# Varying a Nanobody's Loops Against a Protochlamydia Glyoxalase-Family Protein

The target was a glyoxalase/bleomycin resistance protein/dioxygenase family protein from Protochlamydia, or possibly one domain of it, and the binder was a nanobody (VHH).

Target sequence: MFNSSMSHLILFVNNPEESAAFYAGLFGYQPVERSPTFVLFALPNGVMLGLWSKHTARPSVQVLGGGTEMCFAEESDDRVDALFHQWQDLGIPMTLAPVAMDGMSRTFVALDPDGHRIRIFCMEKEA

Starting nanobody: QVQLQESGGGLVQAGGSLRLSCAVSGSISNIYRLDWYRQAPGKQRELVASLILSFLETYADSVKGRFTITRDNAKNTVYLQMNSLKPEDTAVYYCHAREPVRYGGGEVIDYWGQGTQVTVSS

Residues are numbered sequentially along each chain, without an antibody numbering scheme. Every structure and binding outcome here is a computer prediction, not a measurement.

## The site

The site lay mostly on the target's strands, which presented a largely nonpolar surface including Val32, Phe38, Leu40, Ala42, Met48 and Trp52, along with the polar His8 and the acidic Glu33. Loops bearing Tyr29, Gln30 and Pro44 adjoined it.

In the starting nanobody, Tyr32 of CDR1 lay across the middle of this surface, while Arg33 of CDR1 and Arg98 of CDR3 formed salt bridges with target Glu33. CDR2 brought Leu53, Phe55 and Leu56 to the region around target Phe38 and Trp52. From CDR3, Pro100, Tyr103 and Val108 met target Ala42, Pro44 and Val32, respectively.

Each variant was built from, and compared with, the best design up to that point, called the incumbent.

## Tyrosine 32 to threonine

Changing the binder's tyrosine 32 to threonine in CDR1 was predicted to diminish binding severely. The tyrosine had packed against target Val32, Glu33, Leu40 and Met48 and made a hydrogen bond to Glu33. With threonine, no reliable bound arrangement emerged. Threonine keeps a hydroxyl but holds it close to the backbone, so it probably could neither cover the nonpolar patch nor reach the glutamate. The starting design remained the incumbent.

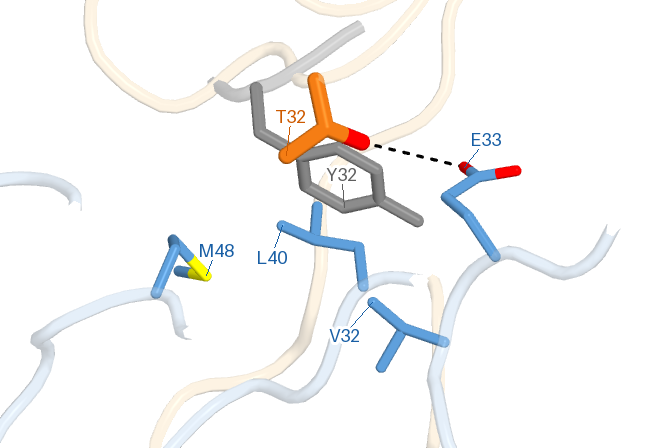
Tyrosine 32 to threonine near target Val32, Glu33, Leu40 and Met48, with the old side chain gray, the new one orange and target residues blue. Only one of the repeated predictions is pictured each time, with dashes for its possible hydrogen bonds; the text follows the consensus of the predictions, so the two can differ.

## Isoleucine 52 to leucine

A predicted boost in binding came from isoleucine 52 to leucine, in the binder's CDR2. Isoleucine had only grazed target Phe38 and Leu40, whereas leucine packed against Phe38. The two are isomers, but leucine branches one carbon farther from the backbone, which plausibly brought its methyl groups into better reach of the aromatic ring. This variant became the incumbent.

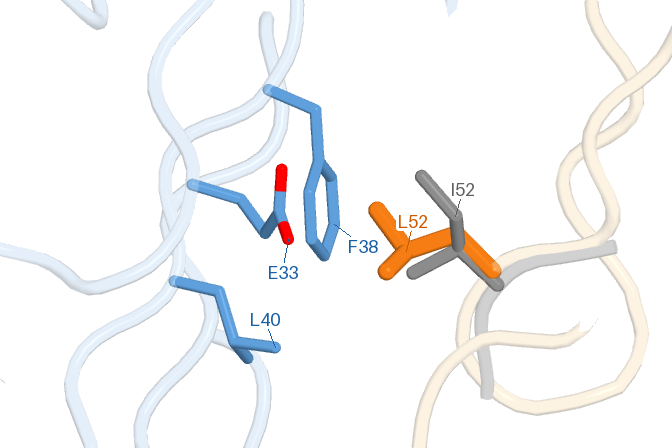
Isoleucine 52 to leucine, with target Glu33, Phe38 and Leu40.

## Glycine 105 to threonine, glycine 106 to proline and isoleucine 109 to alanine

Together, glycine 105 to threonine, glycine 106 to proline and isoleucine 109 to alanine in CDR3 were predicted to be advantageous. Gly106 had only brushed target Tyr29, Gln30 and Val32, while the proline settled against Gln30. Position 105 went from a faint contact with Tyr29 to faint contacts that also took in Gln30, Val32 and Ala42. Position 109 had no consistent partner before or after.

Nearby, the binder's unchanged Tyr103 gained packing with target Ala42, Leu43 and Gly46. Replacing flexible glycines may have steadied the loop in a shape that seated this tyrosine better, although no single replacement could be credited. All three were carried forward.

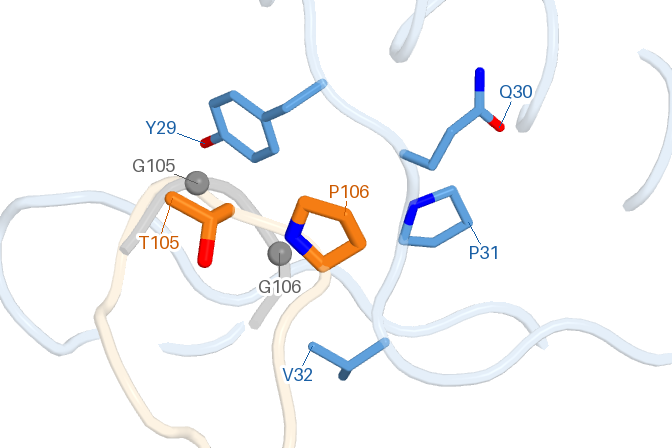
Glycine 106 to proline and glycine 105 to threonine, with target Tyr29, Gln30, Pro31 and Val32.

## Proline 106 to leucine

Proline 106 to leucine was predicted to be tolerated, leaving binding about level. Leucine packed against target Gln30 as proline had, though binder Tyr103 lost a contact with target Met48. Proline's rigid ring therefore seemed dispensable, at least when another nonpolar side chain took its place. The incumbent kept Pro106.

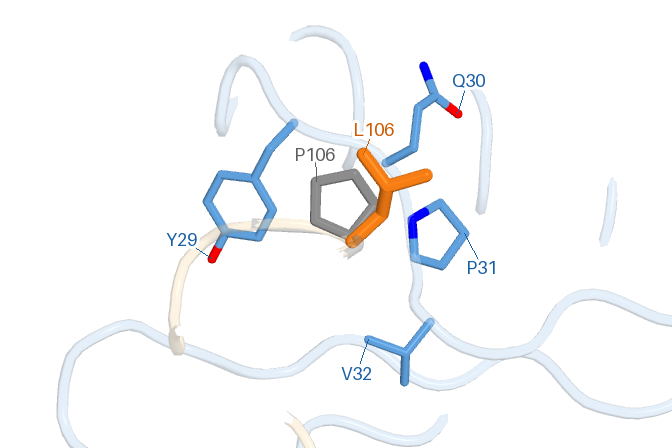
Proline 106 to leucine, with target Tyr29, Gln30, Pro31 and Val32.

## Glycine 104 to tyrosine

Predicted binding fell steeply with glycine 104 to tyrosine in CDR3. In the incumbent, the backbone of binder Gly104 formed a hydrogen bond with the backbone of target Ala42, but the variant could not be placed on the target with confidence. Such a bond demands close approach, and glycine can also adopt backbone angles that other residues resist. A tyrosine may have interfered with either, and glycine was retained.

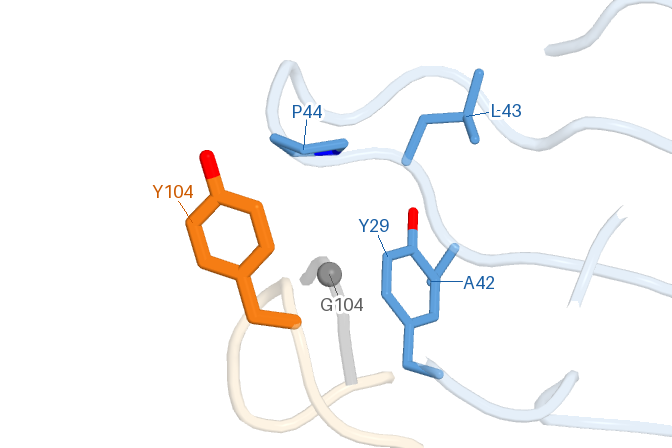
Glycine 104 to tyrosine, with target Tyr29, Ala42, Leu43 and Pro44.

## Leucine 53 to threonine, glycine 104 to methionine and threonine 105 to tyrosine

The combination of leucine 53 to threonine, glycine 104 to methionine and threonine 105 to tyrosine was predicted to be highly damaging. It gave no dependable model of the complex. Before the change, binder Leu53 had packed against target His8, Phe38 and Leu40, Gly104 had bonded to the Ala42 backbone, and Thr105 had touched the target only lightly.

Losing the glycine might have sufficed, given the preceding variant, but the shorter, more polar residue at 53 or the bulkier one at 105 could also have contributed. None was adopted.

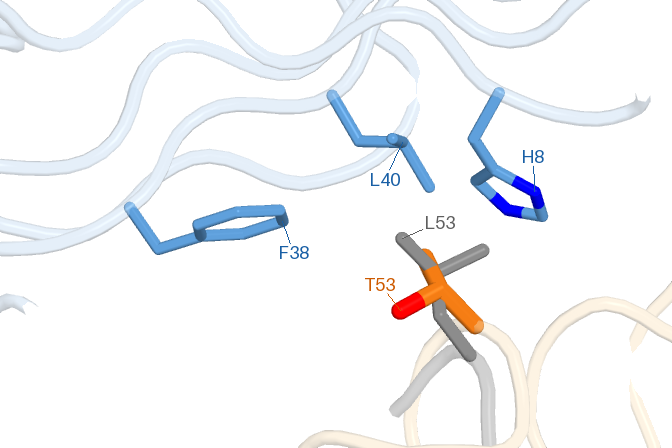
Leucine 53 to threonine, with target His8, Phe38 and Leu40.

## Tyrosine 103 to glycine

Tyrosine 103 to glycine in CDR3 was predicted to diminish binding greatly. The ring had rested on target Ala42, Leu43, Pro44, Gly46 and Met48, while glycine managed only a slight touch of Pro44.

The effects spread along the loop. Binder Pro100 and Gly104 lost their contacts with target Ala42, including the backbone hydrogen bond, and Pro106 moved from Gln30 to Tyr29. New contacts, from binder Leu52 to target Glu33 and from binder Arg102 to the backbone of target Asn45, did not compensate. The ring apparently helped position its neighbours as well as covering the target, and it stayed.

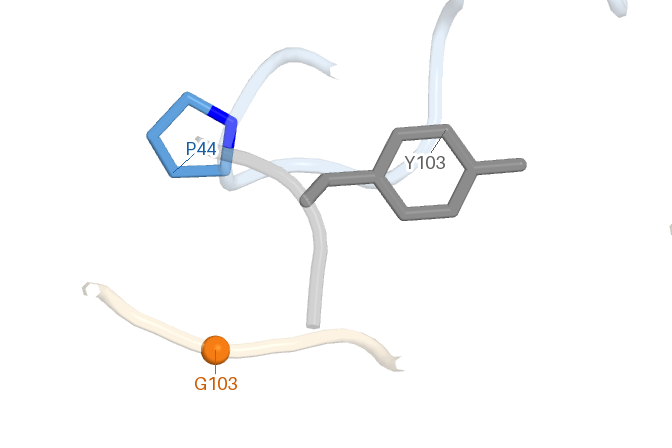
Tyrosine 103 to glycine, with the old binder laid onto the new pose and target Pro44 drawn.

## Leucine 56 to phenylalanine

Little changed in predicted binding with leucine 56 to phenylalanine in CDR2. Both side chains packed against target Phe38 and Trp52. There seemed to be room for a ring, but an aromatic residue offered no evident advantage over an aliphatic one, even beside aromatic partners. Leu56 remained.

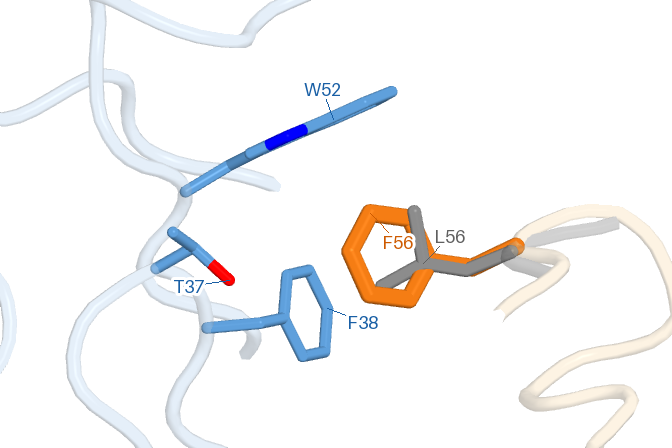
Leucine 56 to phenylalanine, with target Thr37, Phe38 and Trp52.

## Tyrosine 32 to arginine, leucine 56 to isoleucine and proline 106 to glycine

Made together in the binder, tyrosine 32 to arginine, leucine 56 to isoleucine and proline 106 to glycine were predicted to be severely damaging. The model found no convincing placement, so nothing could be said of new contacts. The old residues had engaged the patch around target Leu40 and Met48, the Phe38 and Trp52 pair, and Gln30, respectively.

Arginine might seem a natural partner for target Glu33, but that residue already had salt bridges, and a charged, flexible chain is a poor substitute for a ring on a nonpolar surface. This made position 32 a likely culprit, though the other replacements could not be cleared. The incumbent stood.

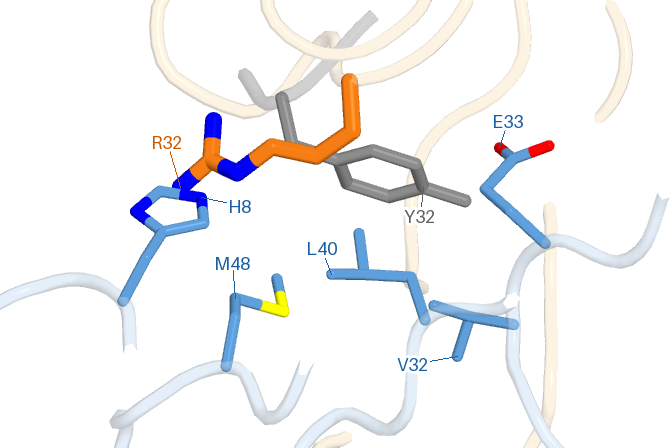
Tyrosine 32 to arginine, with target His8, Val32, Glu33, Leu40 and Met48.

## Phenylalanine 55 to leucine

The model predicted that phenylalanine 55 to leucine, in CDR2, would be tolerated with no clear change in binding. Phenylalanine had packed against target Ile10 and Trp52, whereas leucine only skimmed His8 and Trp52. That the looser contact cost so little suggested that this position bore a modest share of the interface. Phe55 was kept.

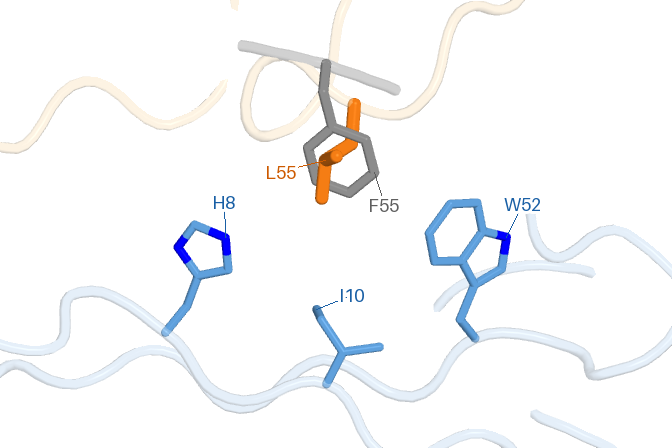
Phenylalanine 55 to leucine, with target His8, Ile10 and Trp52.

## Tyrosine 103 to tryptophan

Tyrosine 103 to tryptophan was predicted to boost binding. Tryptophan preserved the packing against target Ala42, Leu43, Pro44, Gly46 and Met48 and extended it to Val47. Its broader double ring probably covered more of this nonpolar stretch, a reading consistent with the heavy loss when glycine left the same surface bare. The variant became the incumbent.

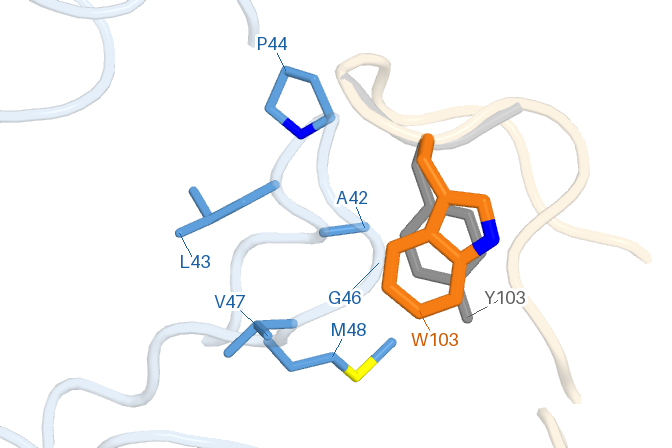
Tyrosine 103 to tryptophan, with target Ala42, Leu43, Pro44, Gly46, Val47 and Met48.

## Glycine 104 to tryptophan

At the next position, glycine 104 to tryptophan was predicted to be very damaging. The backbone hydrogen bond to target Ala42 disappeared, and the new ring made only glancing contact with Tyr29. Binder Trp103 picked up Tyr29 but lost Gly46 and Met48, and binder Pro100 also lost Met48. The added bulk seemed to displace the loop, so the incumbent kept its glycine.

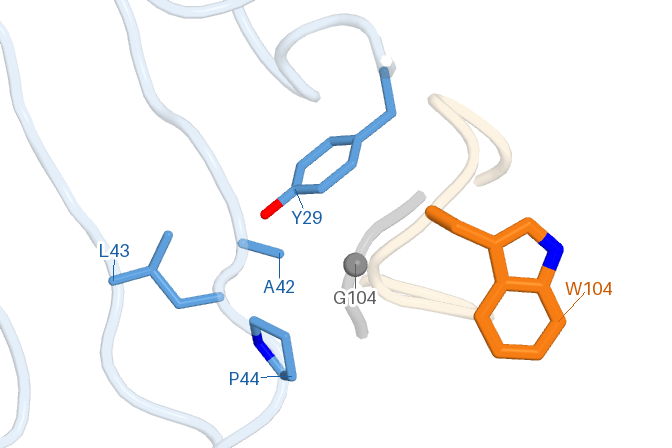
Glycine 104 to tryptophan, with target Tyr29, Ala42, Leu43 and Pro44.

## Leucine 52 to glycine

A large drop in predicted binding followed leucine 52 to glycine in the binder. Leucine's packing against target Phe38 gave way to no lasting contact, and binder Phe55 came away from target Ile10 and Trp52. Since looser packing at 55 had been tolerated, the cost more likely arose from the gap beside Phe38 or a less well supported CDR2. Leu52 was retained.

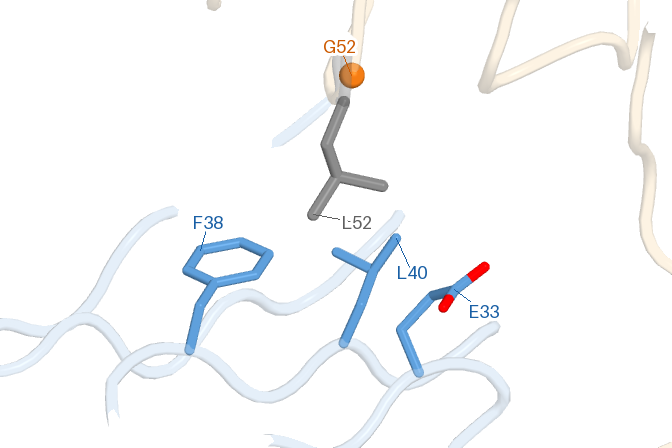
Leucine 52 to glycine, with target Glu33, Phe38 and Leu40.

## Phenylalanine 55 to tyrosine

Phenylalanine 55 to tyrosine was predicted to leave binding essentially unchanged. Tyrosine still packed against target Trp52 and exchanged the Ile10 contact for packing and a hydrogen bond with His8. A new hydrogen bond need not bring a net gain, because both partners give up bonds to water to form it. The incumbent continued with Phe55.

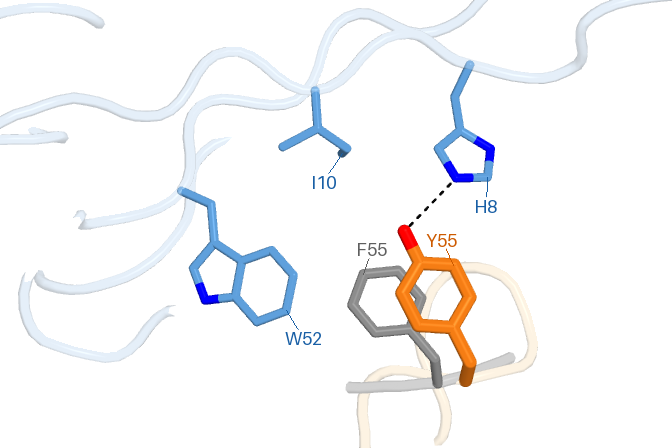
Phenylalanine 55 to tyrosine, with target His8, Ile10 and Trp52.

## Glycine 104 to valine

Binding was predicted to diminish sharply with glycine 104 to valine. The hydrogen bond to the target Ala42 backbone was lost, and valine found no stable contact. Binder Pro100 left Ala42 and Trp103 left both Ala42 and Leu43, while Pro106 gained Tyr29. Even a modest side chain thus fared badly, suggesting that the loop relied on glycine's minimal size or backbone freedom. Gly104 stayed.

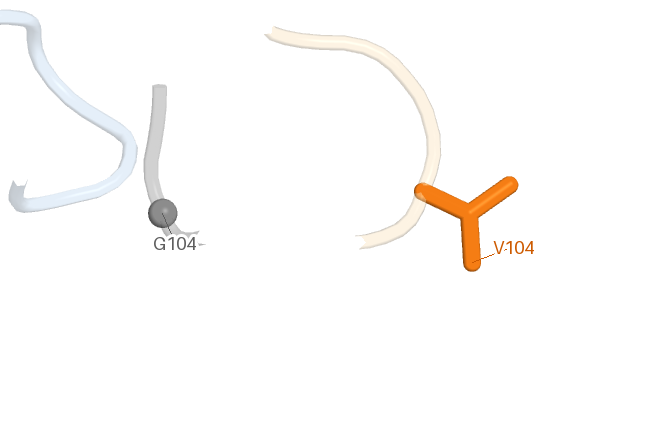
Glycine 104 to valine, with the old binder laid onto the new pose and no target residue near enough to draw.

## Leucine 52 to tryptophan

Replacing the binder's leucine 52 with tryptophan was predicted to be strongly damaging. Tryptophan kept the packing against target Phe38 and added Glu33, so the contacts alone did not explain the loss. Crowding near the glutamate and its binder partners was one possibility. With isoleucine and glycine also predicted to be inferior, the position seemed to reward a particular size and shape, and leucine remained.

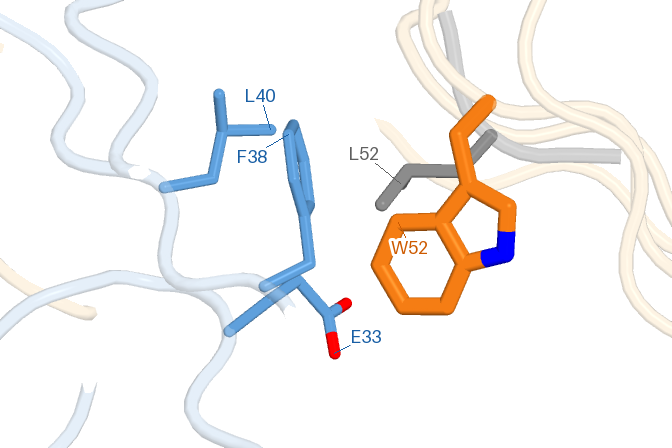
Leucine 52 to tryptophan, with target Glu33, Phe38 and Leu40.

## Tyrosine 32 to asparagine

For the binder's tyrosine 32 to asparagine, the prediction was greatly diminished binding. No trustworthy complex emerged to replace the one in which tyrosine covered target Val32, Leu40 and Met48 and bonded to Glu33. Like threonine, asparagine can form hydrogen bonds but presumably lacked the reach and nonpolar area needed here. The incumbent was unchanged.

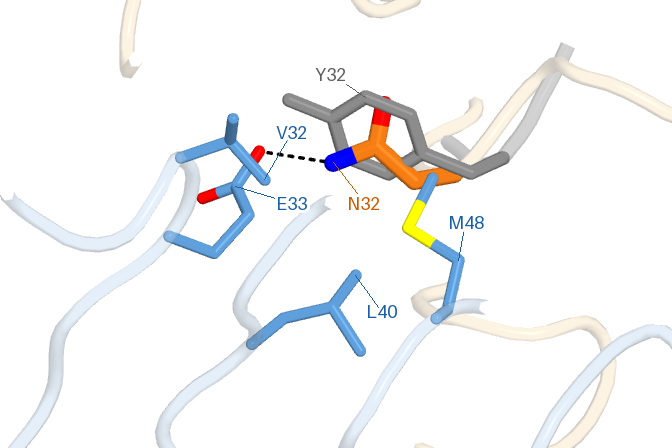
Tyrosine 32 to asparagine, with target Val32, Glu33, Leu40 and Met48.

## The final design

The best design overall carried isoleucine 52 to leucine, tyrosine 103 to tryptophan, glycine 105 to threonine, glycine 106 to proline and isoleucine 109 to alanine. It was predicted to bind far better than the starting nanobody, and its interface was modelled with confidence.

Final nanobody: QVQLQESGGGLVQAGGSLRLSCAVSGSISNIYRLDWYRQAPGKQRELVASLLLSFLETYADSVKGRFTITRDNAKNTVYLQMNSLKPEDTAVYYCHAREPVRWGTPEVADYWGQGTQVTVSS

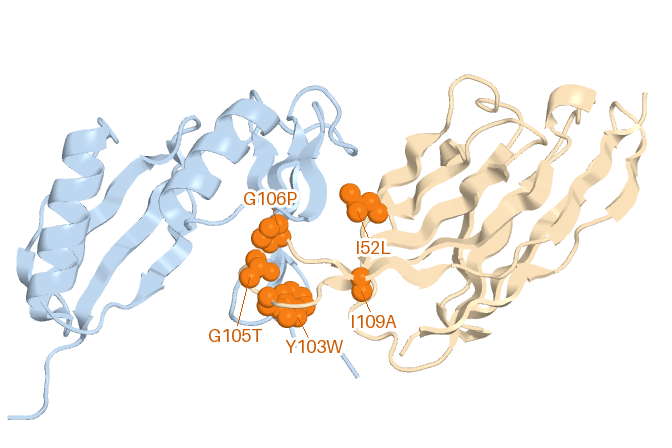
The whole final complex, with the target pale blue, the binder pale orange and the side chains that differ from the start as orange spheres.

## What this target wants from a binder

The predictions favored aromatic anchors at binder positions 32 and 103. Tyrosine at 32 covered target Val32, Leu40 and Met48 while bonding to Glu33. At 103, tryptophan surpassed tyrosine on the stretch from target Ala42 to Met48. Beside it they favored glycine at 104, whose backbone paired with target Ala42, and in CDR2 a leucine at 52 fitted against target Phe38.

Other binder positions were more forgiving: phenylalanine, leucine or tyrosine at 55, leucine or phenylalanine at 56, and proline or leucine at 106. The salt bridges from binder Arg33 and Arg98 to target Glu33 persisted, as did packing by binder Leu53, Pro100 and Val108, but none was tested alone.

The predictions argued against small polar residues at 32, stripping the side chain from 52 or 103, oversizing 52, and adding a side chain at 104. They favored nonpolar groups shaped to the surface, with the CDR3 backbone left free to lie close against the target's strand.